# Shaping a nanobody against bacterial L-asparaginase

Target L-asparaginase: MRAIFIITIVMYGVLAGLKSRFSTCYTLCSCIRDSFSNWNLSHMSISLLITGGTIDKHYNPLNGELIFADSNIPALLEQGRCQVDFNIETVMAKDSLEMDDADRASILAACQASETSSIIITHGTDTMVETATVLSQSLQGKTVVLVGAMIPFAFKQSDALFNVGCAIGAVQCLNEGVYIAMNGQIFPWDKVVKNKAKGHFQSI

Starting nanobody: QLQLVESGGGLVQAGGSLRLSCTASGSFDSMGWFRQGPGKEREFVAVIYGFGSEIYYVDSVKGRFTISRDNAKNTLYLQMNSLKSEDTAVYYCAAAGPDSTPFSYWGKGTRVTVSS

The site consists mostly of loops, with hydrophobic target residues such as Y59, L66 and F155 and acidic ones such as E65, D95 and D126. Numbering runs sequentially along each chain, not by an antibody scheme. All structures and binding outcomes here are computed estimates, untested by experiment.

## Step 1

Problem: Binder Y49 hydrogen-bonds to the target's G64 backbone and rests against its L66 and F155. Binder P98 meets target K196, and binder T101 grazes target K57. Do Y49S, P98M and T101I disrupt association?

Solution: Yes, predicted association is severely disrupted, so the starting design remains the current lead. No reliable complex emerges. Losing the aromatic ring is a plausible cause, though the changes are not separated.

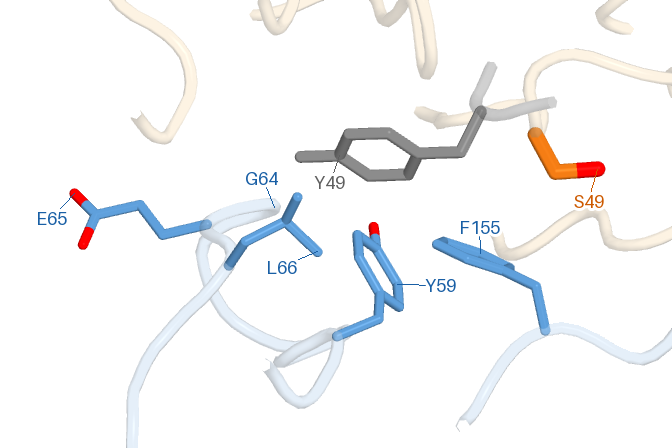
Y49S near target Y59, G64, L66 and F155, with the old side chain gray, the new one orange and target residues blue. These views use one predicted model apiece and draw its polar contacts as dashes; a bond that most other predictions lack is treated as absent in the text.

## Step 2

Problem: Binder E54 touches target F155 and hydrogen-bonds to the target's K156 backbone. Binder S100 bonds to the target's M150 backbone, and binder P102 brushes target E65. Is the E54W, S100V, P102Y variant an improvement or a regression?

Solution: A predicted regression, and it is dropped. Its placement is uncertain, perhaps because larger side chains fit poorly where polar contacts were.

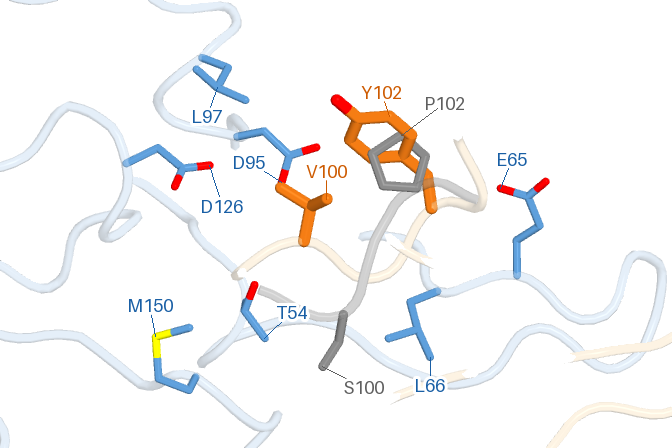
S100V and P102Y, laid onto the earlier pose, near target E65, D126 and M150.

## Step 3

Problem: Binder Y49 bonds to target G64, binder P98 meets target K196, and binder D99 lies against the similarly charged target D126. If we introduce Y49F, P98Y and D99E, does binding go down?

Solution: No, predicted binding goes up, and this becomes the current lead. Binder F49 nestles among target Y59, L66 and F155, and binder Y98 hydrogen-bonds to the target's K196 backbone. Binder E99 bonds to target T54, S96 and D126, and the binder's F103 backbone to target E65. Glutamate's longer reach may win enough hydrogen bonding to offset the nearby negative charges.

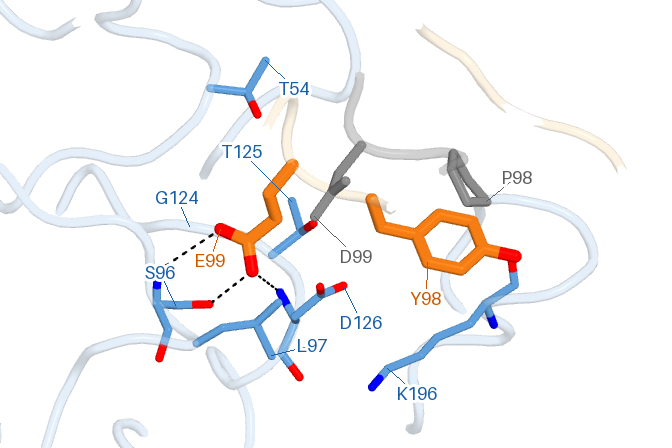
D99E and P98Y near target T54, S96, D126 and K196.

## Step 4

Problem: Binder S30 has no lasting contact, while binder G50 and P102 skim target I151 and target E65 and D95, respectively. What do S30I, G50W and P102G do to binding?

Solution: They greatly weaken predicted binding and are discarded. The complex is poorly defined, possibly because tryptophan needs more room than glycine leaves.

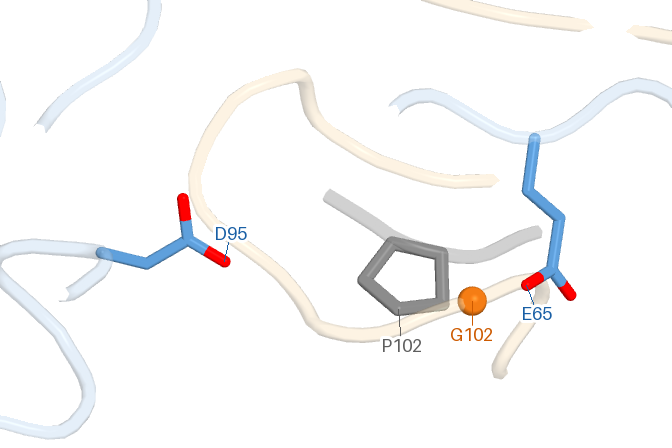
P102G near target E65 and D95.

## Step 5

Problem: Binder T101 grazes target K57 and D95, and binder S104 has no steady partner. In which direction do T101S and S104K push binding?

Solution: Nowhere; predicted binding stays about level, and the current lead stands. Binder S101 keeps the same faint contacts and the lysine finds none, which probably explains the tie.

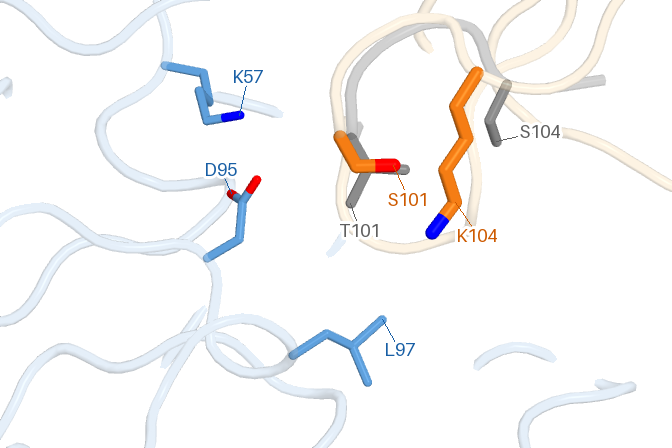
T101S and S104K with target K57, D95 and L97.

## Step 6

Problem: Binder G50 skims target I151, and binder S53 leans on target Q157. Is binding stronger or weaker with G50M and S53H?

Solution: Neither; it is computed to be about equal, and the changes are not kept. Neither new residue holds a contact, but gains elsewhere with target Y59, G199 and K57 may compensate.

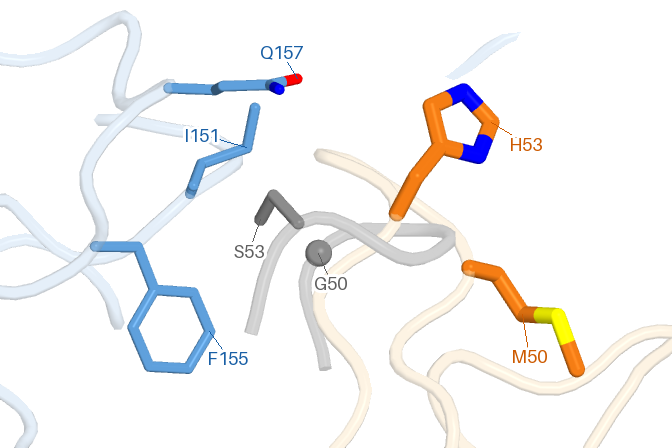
S53H and G50M with target I151, F155 and Q157.

## Step 7

Problem: Binder F49 sits among target Y59, L66 and F155. Binder S53 meets target Q157, and binder E54 engages target F155 and K156. Do F49Y, S53F and E54D disrupt association?

Solution: Yes, modelled association suffers badly, and the current lead stays. No dependable arrangement appears. The shorter aspartate may miss the target's K156 backbone, or the new phenylalanine may crowd that loop.

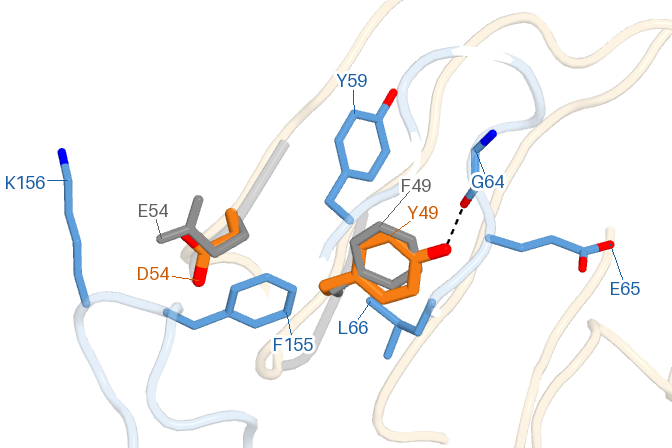
F49Y and E54D near target Y59, L66, F155 and K156.

## Step 8

Problem: Binder F49 and Y56 both contact the target's aromatic patch around Y59, while binder F103 lies against target E65. Is the F49L, Y56N, F103Y variant an improvement or a regression?

Solution: A large predicted regression, so it is set aside. The nanobody cannot be placed reliably, and removing both rings from that patch is a likely reason.

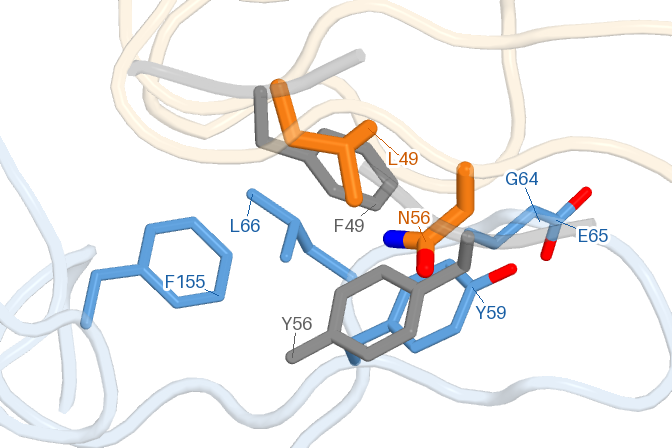
F49L and Y56N near target Y59, L66 and F155.

## Step 9

Problem: Binder F49 touches target Y59, L66 and F155, and the binder's F103 backbone bonds to target E65. If we add hydroxyls through F49Y and F103Y, does binding go down?

Solution: Yes, predicted binding drops, and both phenylalanines stay. Binder Y49 regains its bond to target G64, but binder Y103 loses target E65 and only grazes target G64. Binder E99 trades its bond to the target's S96 backbone for one to target T125. The losses seem to outweigh the added bonds.

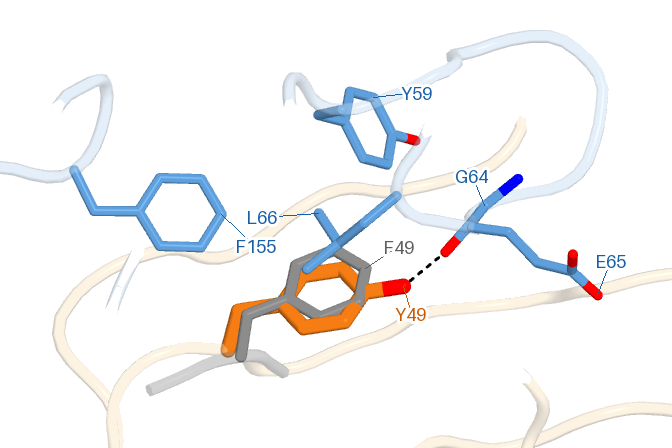
F49Y near target Y59, G64, E65, L66 and F155.

## Step 10

Problem: Binder F51 and A96 lack steady contacts, and binder T101 brushes target K57 and D95. What do F51G, A96G and T101S do to binding?

Solution: They strengthen predicted binding and enter the current lead. Binder S101 hydrogen-bonds to target E65. Binder Y98 shifts from target K196 toward target K57, L66 and I151, while binder E99 sheds some contacts. Since T101S brings no gain in step 5, the glycines may be letting the loops resettle, although neither holds a contact itself.

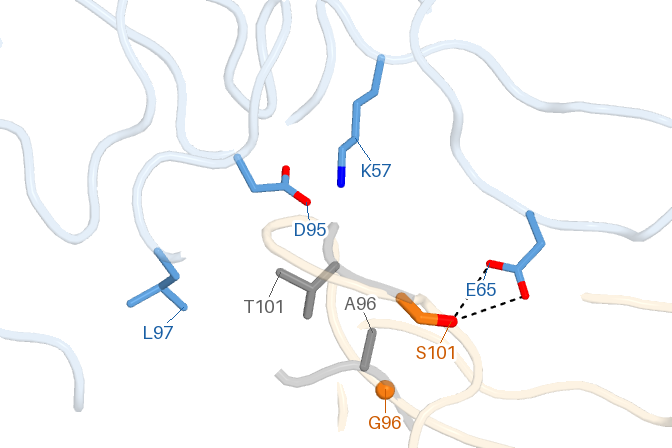
T101S and A96G with target K57, E65 and D95.

## Step 11

Problem: Binder Y98 now fits against target T54, L66, I151, P152 and F155. Its backbone and that of binder S100 bond to target K57. In which direction do Y98W and S100R push binding?

Solution: Sharply downward in the prediction, so neither is kept. No settled complex results, suggesting that this snug region has little room for extra bulk.

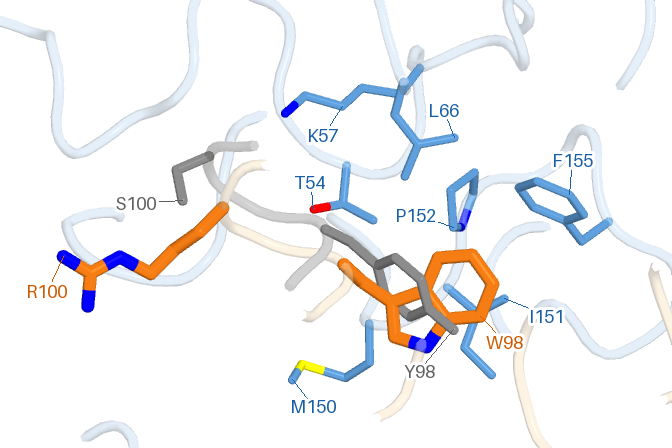
Y98W and S100R near target K57, L66, I151 and F155.

## Step 12

Problem: Binder S101 hydrogen-bonds to target E65, and binder F103 now lightly touches target G64 and E65. Is binding stronger or weaker with S101R and F103D?

Solution: Much weaker, as modelled, and the current lead holds. Binder R101 forms a salt bridge with target E65, but binder D103 has no steady partner, and contacts elsewhere with target Q157 and K57 are lost. An aspartate near this acidic surface may cost more than the bridge repays.

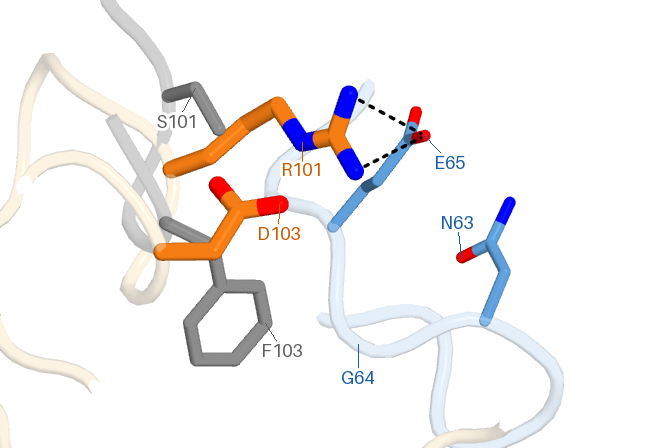
S101R and F103D near target N63, G64 and E65.

## Step 13

Problem: Target Y59 is grazed by binder V47 and pressed by binder Y56, while binder F49 meets target L66 and F155. Do V47I, F49I and Y56W disrupt association?

Solution: Yes, heavy disruption is predicted, and the variant is dropped. Its position is unresolved. All the replacements are hydrophobic, so shape probably matters here too.

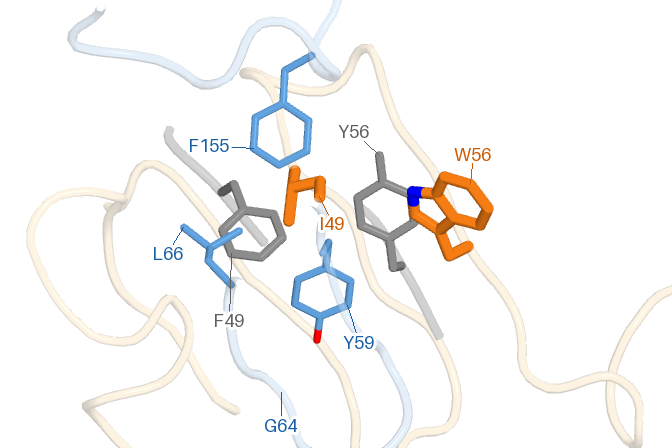
F49I and Y56W near target Y59, L66 and F155.

## Step 14

Problem: Binder Y98 covers the surface around target I151, while binder S100 and S101 bond to target K57 and E65, respectively. Is the Y98L, S100W, S101R variant an improvement or a regression?

Solution: A steep computed regression, leaving the current lead in place. No trustworthy complex forms. Leucine may cover too little surface, or the serines' bulky replacements may distort the loop.

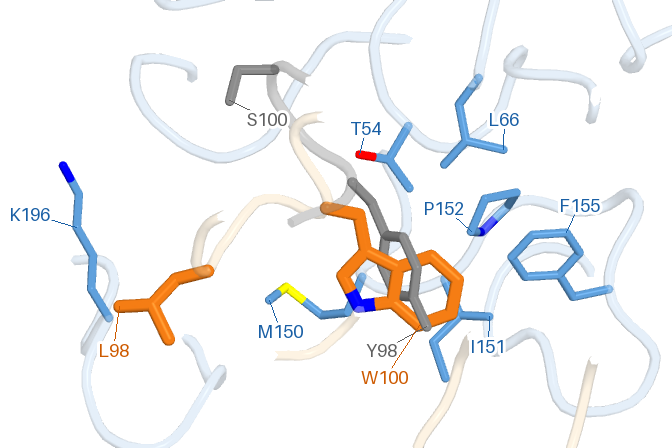
Y98L and S100W, laid onto the earlier pose, near target L66, M150, I151 and F155.

## Step 15

Problem: Binder S53 rests on target Q157, and binder E54 engages target F155 and K156. If we introduce S53P and E54S, does binding go down?

Solution: Yes, predicted binding falls far, and both changes are discarded. Placement is again doubtful. Proline may bend the loop, and serine may be too short to replace glutamate.

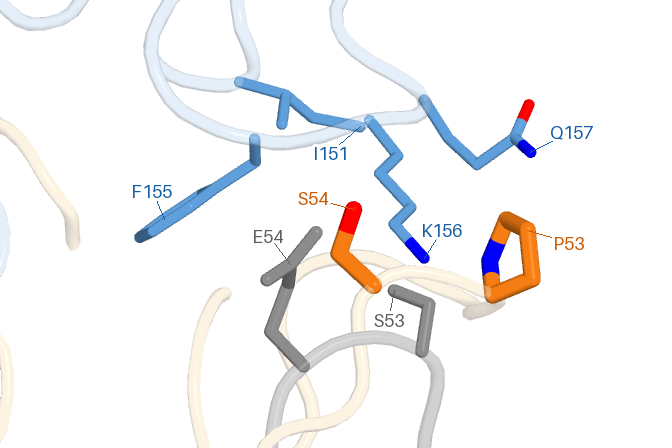
E54S and S53P near target F155, K156 and Q157.

## Step 16

Problem: Binder S53 contacts target Q157, and binder P102 lies against target E65 and L66. What do S53D and P102G do to binding?

Solution: They strengthen predicted binding and are kept. Binder D53 retains target Q157, and binder G102 just brushes target E65. Binder E99 gains a hydrogen bond to the target's T54 backbone, while binder S101 loses its bond to target E65. These contacts do not clearly explain the gain, though glycine may relax the loop. P102G also appears in the unfavorable step 4, so context seems to matter.

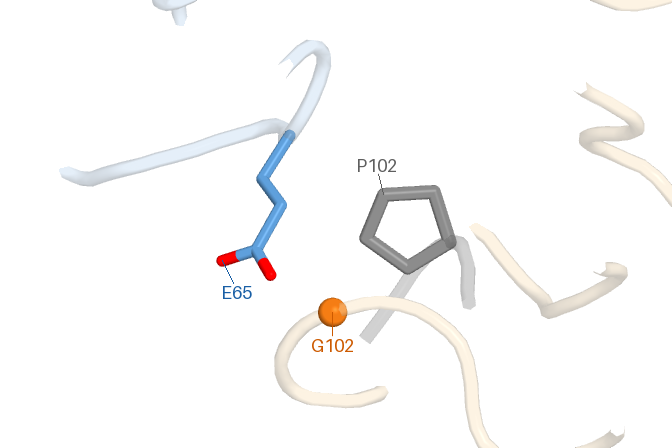
P102G near target E65, with the old binder laid onto the new pose.

## What the predictions favor

The best design comes from step 16 and is predicted to bind far better than the start. It carries Y49F, F51G, S53D, A96G, P98Y, D99E, T101S and P102G, and its interface is modelled with confidence.

Final nanobody: QLQLVESGGGLVQAGGSLRLSCTASGSFDSMGWFRQGPGKEREFVAVIFGGGDEIYYVDSVKGRFTISRDNAKNTLYLQMNSLKSEDTAVYYCAAGGYESSGFSYWGKGTRVTVSS

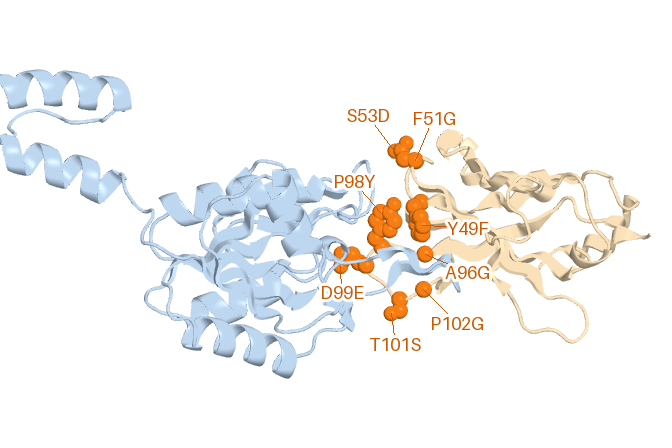
The final complex, with the target pale blue, the binder pale orange and side chains that differ from the start as orange spheres.

Because changes come in groups, preferences at single positions are inferences. The predictions favor an aromatic core: binder F44, F49 and Y56 around target Y59, binder Y98 against target L66, I151, P152 and F155, and binder F103 against target G64 and E65. They also favor long polar side chains that reach backbone, with binder E54 bonding to target K156 and binder E99 to target T54.

Around these anchors, the favored binder has compact residues: glycine at 51, 96 and 102, serine at 100 and 101, and aspartate at 53. The predictions argue against removing or enlarging the binder's rings at 49, 56 and 98, shortening its E54, adding bulk at its positions 100 and 101, or placing an acid at its position 103.